Mutating a minibinder against very short patch repair protein

The target is the very short patch repair protein from Actinomycetes.

Target sequence: MSRQRSKNTAPEVRVRKILHSRGIRFRTDVKLEADLRTRADIAWRQLGLAIFIDGCFWHGCPEHATRPAANADWWARKLDNNVERDRQTDAVLRGRGWMVRRYWEHECADSVADDISSVINLLRLRPDRP

Starting binder sequence: QLKIYRAEIEKKDGNTYLYLQDDKGVIAVNFGLKKNPTSIQFVKQFLKFMKKLKEIKEKDIKGKTDEELYDILKEKAKKNKLFKEVFKLIQ

Co-folded model of the target and the binder:
Amino acid sequence: MSRQRSKNTAPEVRVRKILHSRGIRFRTDVKLEADLRTRADIAWRQLGLAIFIDGCFWHGCPEHATRPAANADWWARKLDNNVERDRQTDAVLRGRGWMVRRYWEHECADSVADDISSVINLLRLRPDRP
Amino acid sequence: QLKIYRAEIEKKDGNTYLYLQDDKGVIAVNFGLKKNPTSIQFVKQFLKFMKKLKEIKEKDIKGKTDEELYDILKEKAKKNKLFKEVFKLIQ
């Protein structure tokens, strides 16, 4: 089964609402590269910043890795494959100039928004001119 | 706050970049003019960025000597992970 990213999940929506309330403009569900299937949940093309908010079950969340008891080896291998696919996707995007950041859906939306805001502030600072 | 555990300085295409890494990914910040900066030039630019991020106040850096600016970075590094990682790079 090909990988699919859910759109407009409750955690994703809450993060976007917080960013919006802070006056931060963004695009959602962004196709990052014409030849790649990858879509970021939130992105800023001018900053080269792409955000993914990952579901805990499908992306190998360490805090929830102990839940399936039956077929534990199969589940461990399945989750490892998903993590490796994410790692490969991130490497391809980074090779094309994207800054990629991943957050878990279980993370507090305010904390995620704070982190994103800090990154944007760093990226929007301009180098000094002579 | 960004939970940076690794920082690197890289010179690329005539610019100086600060690469910051945490569990969420890598951030590349262009700090450089088109020339190789000295350590103090890098510190001054870094502190200016931190002022704009409200991690340090203008009054704390205005009118300071180069030595005082190094000391400010050193003191901030005791309580702030980002400052700590950057301080390591310039020692």

All structures here come from a model, and all effects on binding are predicted from them, not measured.

Q: What do K24Q in a loop, V29M in strand 3 and F49W in helix 1 do to the starting binder?

A: The modelled interaction gets weaker, and the starting design remains the running best. Binder Lys24 rests against target Arg101 and Tyr103, shares a backbone hydrogen bond with Arg102 and forms a salt bridge with Glu107. Binder Val29 and Phe49 touch target Leu122 and Leu125, respectively. Glutamine lacks the charge for the bridge, and the other replacements add bulk. Either change could matter, but the mutant has no reliable placement to inspect.

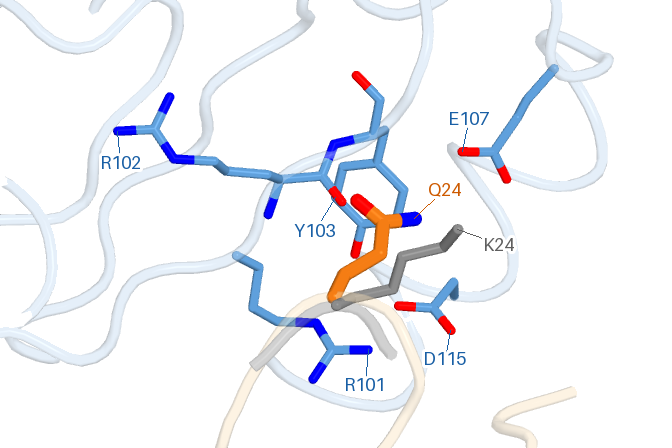
K24Q is overlaid on the earlier pose near target Arg101, Tyr103 and Glu107, with the old side chain gray, the new one orange and target residues blue. Only one of the repeated predictions is pictured each time, with dashes for its possible hydrogen bonds; a bond that most other predictions lack is treated as absent in the text.

Q: How does the binder fare with K48A and K52S, both in helix 1?

A: The calculation disfavors the pair, and neither is kept. Binder Lys48 forms a salt bridge with target Asp128, while binder Lys52 lies against target Leu125. The mutant's position is uncertain, but short, neutral side chains probably give up both charge pairing and reach.

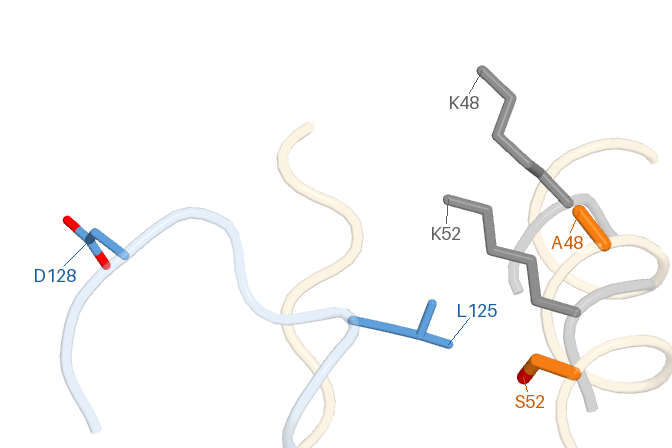
K48A and K52S are shown with target Leu125 and Asp128.

Q: What follows from Y19I in strand 2 together with F49A in helix 1?

A: The modelled interaction gets much stronger, making this the running best. Binder position 19 has no steady target contact before or after. Binder Phe49 lay against target Leu125, whereas Ala49 only grazes Leu122 and Leu125. Elsewhere, binder Val29 and Phe31 now meet target Leu125, and binder Ile27 meets target Arg101. Removing the ring may let these residues settle closer, although an indirect effect of Y19I cannot be excluded.

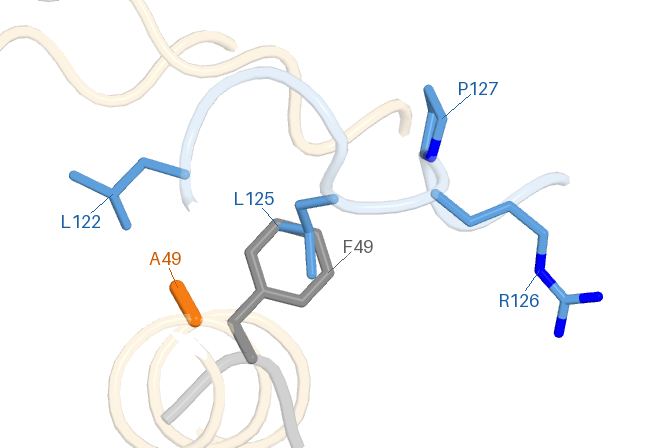
F49A is shown with target Leu122, Leu125, Arg126 and Pro127.

Q: With those mutations in place, what is the effect of the loop mutations G32Y and K34I?

A: This mutant is strongly disfavored by the calculation and is dropped. Binder Gly32 brushes target Pro127 and Asp128, and binder Lys34 leans on target Pro130. Glycine allows backbone shapes that tyrosine resists, and branched isoleucine is less flexible than lysine. The loop may fit less well, though no dependable pose shows this.

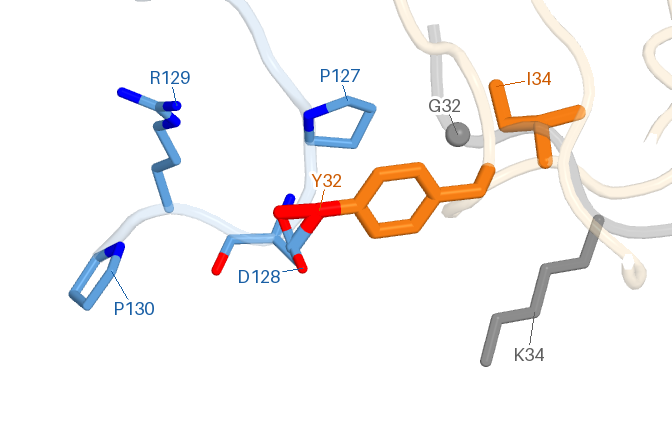
G32Y and K34I appear beside target Pro127 through Pro130.

Q: How do A28E in strand 3 and F42L in helix 1 compare with the running best?

A: They are favored by the calculation, and both are carried forward. Binder Glu28, like the alanine before it, only skims target Met99 and Leu123, and binder position 42 has no steady contact in either form. The mutated residues' contacts therefore do not explain the gain. A small repositioning might: binder Leu2 gains target Val119 and binder Leu20 gains target Leu122, both hydrophobic pairings. Meanwhile, binder Ile27 and Gln45 ease away from target Arg101 and Asp128, respectively.

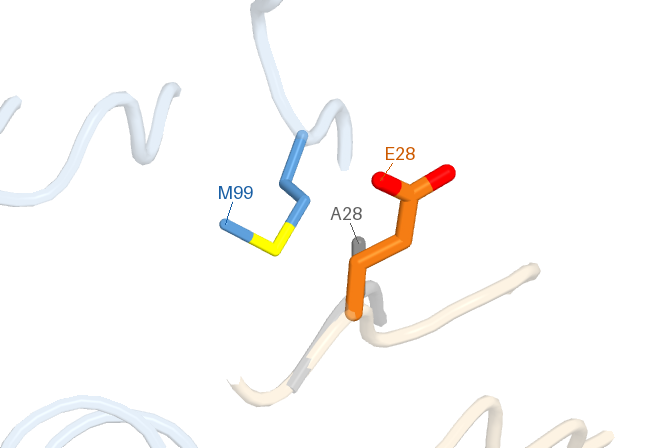
A28E is shown with target Met99.

Q: What happens when helix 1 takes K44R and Q45K?

A: The modelled interaction weakens, so the running best stands. Binder Arg44 loses the faint contact that lysine had with target Asp128. Binder Lys45, replacing a glutamine that hardly reached the target, forms a salt bridge with target Asp128 and a hydrogen bond to the Arg126 backbone. Binder Lys48 already serves both partners in the running best, so the additions may be redundant, and binder Lys52 loses a hydrogen bond to target Asn121. New contacts need not improve a design.

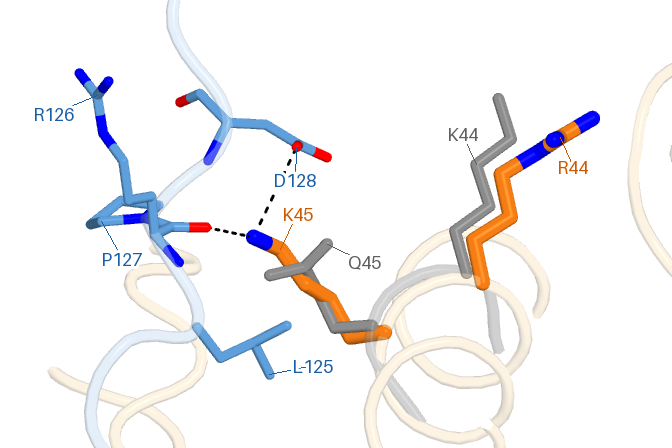
Q45K and K44R are shown with target Leu125 through Asp128.

Q: What do E28N and V29A do in strand 3?

A: They make the modelled interaction much weaker and are discarded. Binder position 28 stays in marginal contact with target Met99 and Leu123. Binder Val29 spans target Leu122 and Leu125, but Ala29 reaches only Leu122. Binder Lys52 also loses target Leu122 and a hydrogen bond to Asn121, although binder Ile27 gains target Met99. Thinner cover over the leucines is a plausible cause, but the two mutations are not tested apart.

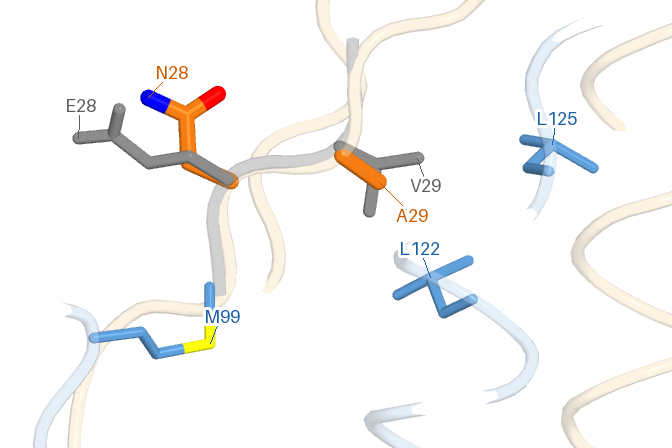
V29A and E28N appear with target Met99, Leu122 and Leu125.

Q: How does the calculation treat K24I in the loop combined with V29K in strand 3?

A: It strongly disfavors them, leaving the running best unchanged. Isoleucine cannot reproduce the salt bridge from binder Lys24 to target Glu107, and lysine brings a charge to where binder Val29 meets target Leu122 and Leu125. The mutant cannot be placed with confidence, but both side chains seem chemically mismatched to their surroundings.

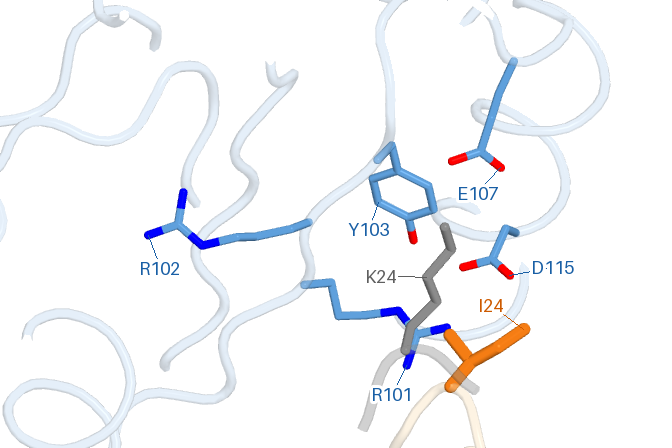
K24I is overlaid on the earlier pose near target Arg101, Tyr103 and Glu107.

Q: What comes of D22Q in strand 2 and Q45I in helix 1?

A: The predicted interaction is far weaker, and neither mutation is retained. Binder Asp22 forms a salt bridge with target Arg101 while sitting near the like charge of target Asp115. Glutamine removes that possible repulsion, but also the bridge. Since binder Gln45 only brushes target Leu125 through Asp128, the lost bridge is the likelier cause, though the mutant's pose is unresolved.

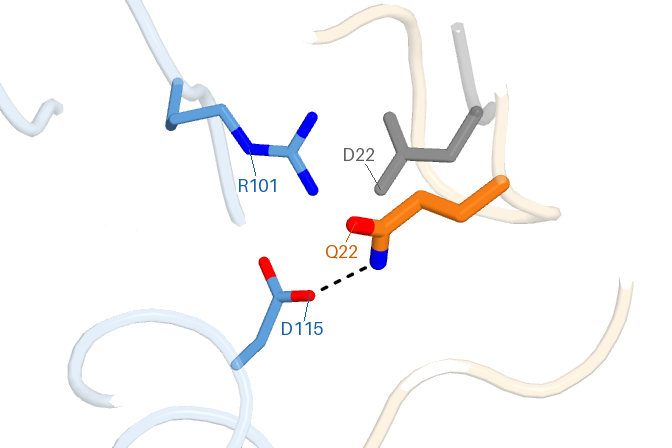
D22Q is shown with target Arg101 and Asp115.

Q: Where do L20M in strand 2, F31Y in a loop and Q45N in helix 1 leave the design?

A: It is heavily disfavored by the calculation, so the running best holds. Binder Leu20 and Phe31 sit against target Leu122 and Leu125, respectively, whereas Met20 merely grazes Leu122 and Tyr31 grazes target Pro127. Binder Asn45 remains peripheral. Despite new contacts from binder Ile27 and Leu53, hydrogen bonds to target Arg102 and Asn121 disappear. Looser packing around the leucines may account for part of the decline.

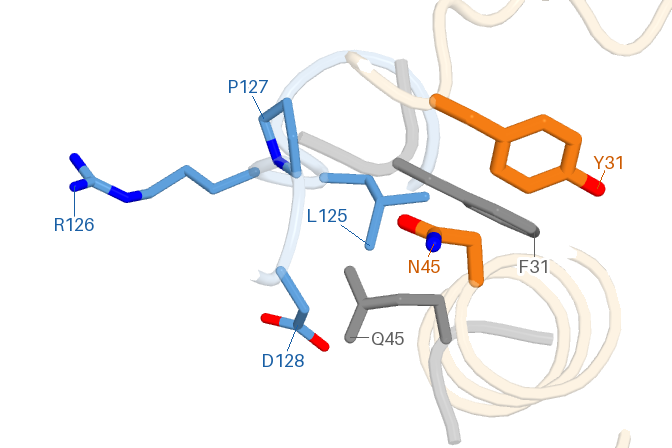
Q45N and F31Y appear with target Leu125 through Asp128.

Q: What is the result of G32M in the loop and K48R in helix 1?

A: The modelled interaction is essentially unchanged, and the mutant is not adopted. Binder Arg48 keeps the salt bridge to target Asp128, but gives up lysine's contact with Leu125 and hydrogen bond to the Arg126 backbone. Binder Met32 rests on target Asp128, and neighboring loop residues gain contacts with target Pro127 and Asp128. Losses at target Arg102, Asn121 and Leu122 appear to offset these gains.

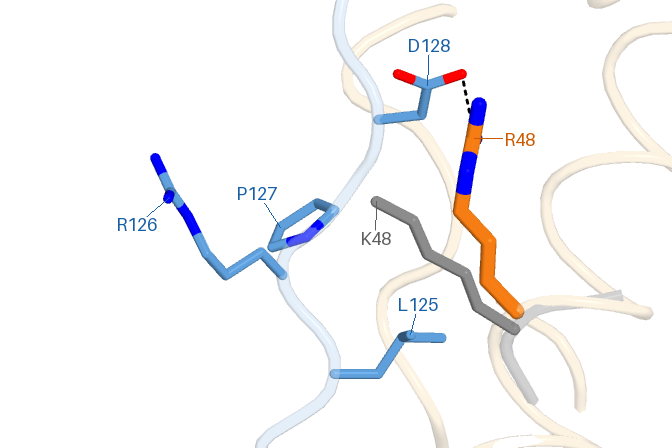
K48R is shown with target Leu125 through Asp128.

Q: How does a mutant with E28Y in strand 3 and L53Y in helix 1 fare?

A: Its modelled interaction is much weaker, and it is set aside. Binder Glu28 has only slight contact with target Met99 and Leu123, while binder Leu53 lies against target Leu122. A broad aromatic ring could crowd that leucine contact, but without a trustworthy pose this mutant alone cannot show which tyrosine is responsible.

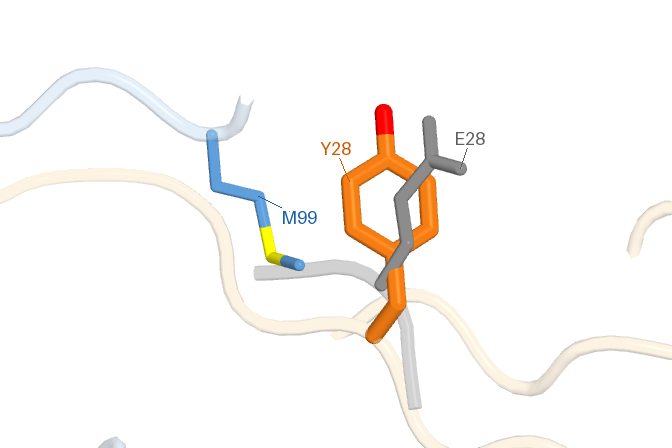
E28Y is overlaid on the earlier pose near target Met99.

Q: What about I27H in strand 3 with K48Y in helix 1?

A: The pair is strongly disfavored by the calculation and goes no further. Binder Ile27 makes a hydrophobic contact with target Val119, for which the more polar histidine is probably less suited. Binder Lys48 touches target Leu125, hydrogen bonds to the Arg126 backbone and pairs with Asp128 through a charge that tyrosine lacks. The mutant's own arrangement remains uncertain.

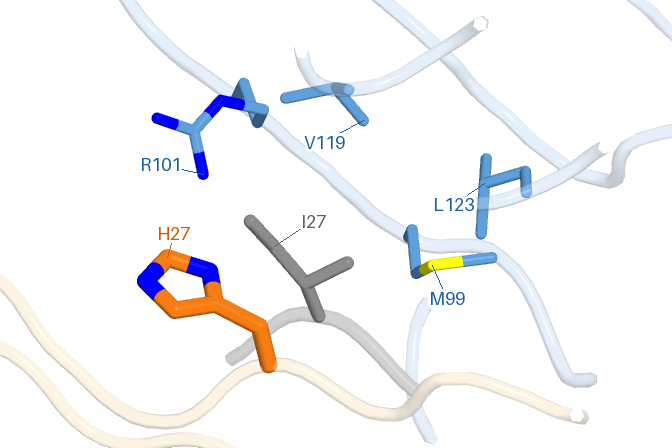
I27H is overlaid on the earlier pose near target Met99, Arg101, Val119 and Leu123.

Q: What happens with E28Y in strand 3, K52E in helix 1 and K57D in a loop?

A: The modelled interaction gets stronger, and this mutant becomes the running best. Binder Tyr28 settles against target Met99, a good partner for an aromatic ring. Binder Glu52 hydrogen bonds to target Ser118 and Asn121 and keeps contact with Leu122, giving up lysine's contacts with Leu125 and the Asn121 backbone. Binder position 57 has no steady contact either way. Binder Gln1 gains a backbone hydrogen bond to target Asp115, and binder Leu33 and Gln45 engage target Pro127, while binder Val29 and Phe31 leave target Leu125. No single mutation can take the credit, but E28Y is tolerated here, which points to L53Y as the likelier problem in their earlier pairing.

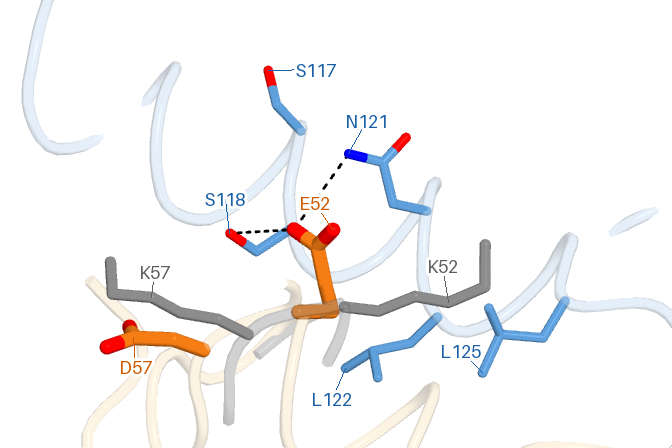
K52E and K57D are shown with target Ser118, Asn121, Leu122 and Leu125.

Q: How does this design respond to L2I near the amino terminus, plus Q45E and E52A in helix 1?

A: The predicted interaction weakens sharply, and the mutations are not kept. Binder Leu2 lies against target Asp115, Ser118 and Val119, where isoleucine's different branching may fit less well. Binder Gln45 touches target Pro127, so glutamate could bring a like charge near Asp128. Alanine cannot make the side-chain hydrogen bonds from binder Glu52 to target Ser118 and Asn121. With no reliable pose, all three remain possible causes.

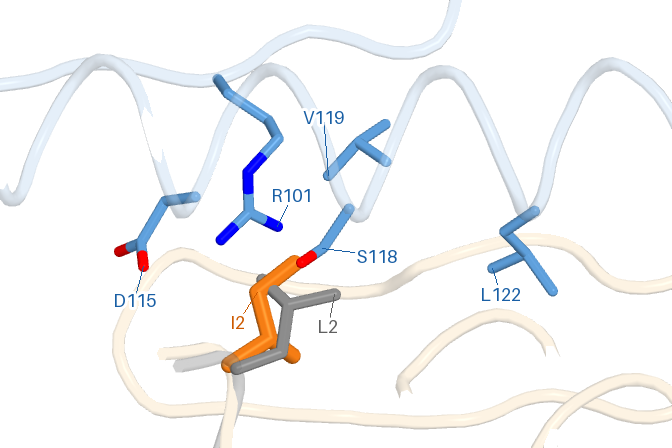
L2I appears with target Asp115, Ser118 and Val119.

Q: What is the effect of D22M in strand 2 and L53K in helix 1?

A: The calculation strongly disfavors this mutant, and the running best stays. Methionine removes the charge that pairs binder Asp22 with target Arg101, while lysine adds a charge where binder Leu53 lightly touches target Leu122. The pose is uncertain, but the result agrees with the D22Q mutant in suggesting that the bridge matters.

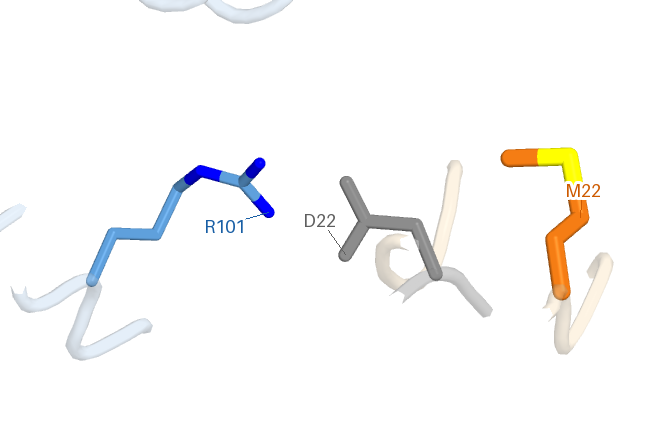
D22M is overlaid on the earlier pose near target Arg101.

The best design overall differs from the start by Y19I, A28Y (by way of glutamate), F42L, F49A, K52E and K57D. Its interface is predicted with confidence, and its modelled interaction is far stronger than that of the starting design.

Final binder sequence: QLKIYRAEIEKKDGNTYLILQDDKGVIYVNFGLKKNPTSIQLVKQFLKAMKELKEIDEKDIKGKTDEELYDILKEKAKKNKLFKEVFKLIQ

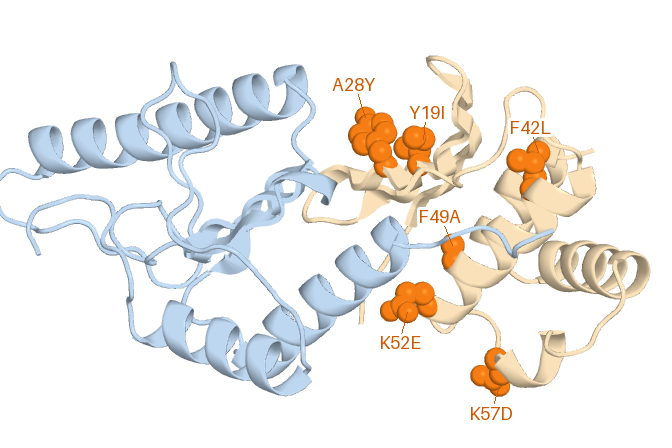
The final complex shows the target in pale blue and the binder in pale orange, with side chains that differ from the start as orange spheres.

The predictions favor a binder that covers the target's hydrophobic helix face and pairs charges around it, although every preference is inferred from mutations made in groups. Binder Leu2 and Ile27 supply aliphatic side chains for target Val119, and binder Leu20 and Val29 do so for target Leu122. The favored charges are an acid at binder position 22 for target Arg101, lysine at 24 for target Glu107, and lysine or perhaps arginine at 48 for target Asp128. The best design also has an aromatic ring at binder position 28 against target Met99, a small residue at 49, and a long hydrogen-bonding side chain at 52 for target Ser118 and Asn121.

The calculation disfavors mutants that remove those salt bridges, shorten binder residue 52, place polar or charged groups at binder positions 27, 29 or 53, or change the size of binder Val29. Extra contacts with the target loop around Asp128 bring no predicted gain in the mutants that also lose contacts along the helix.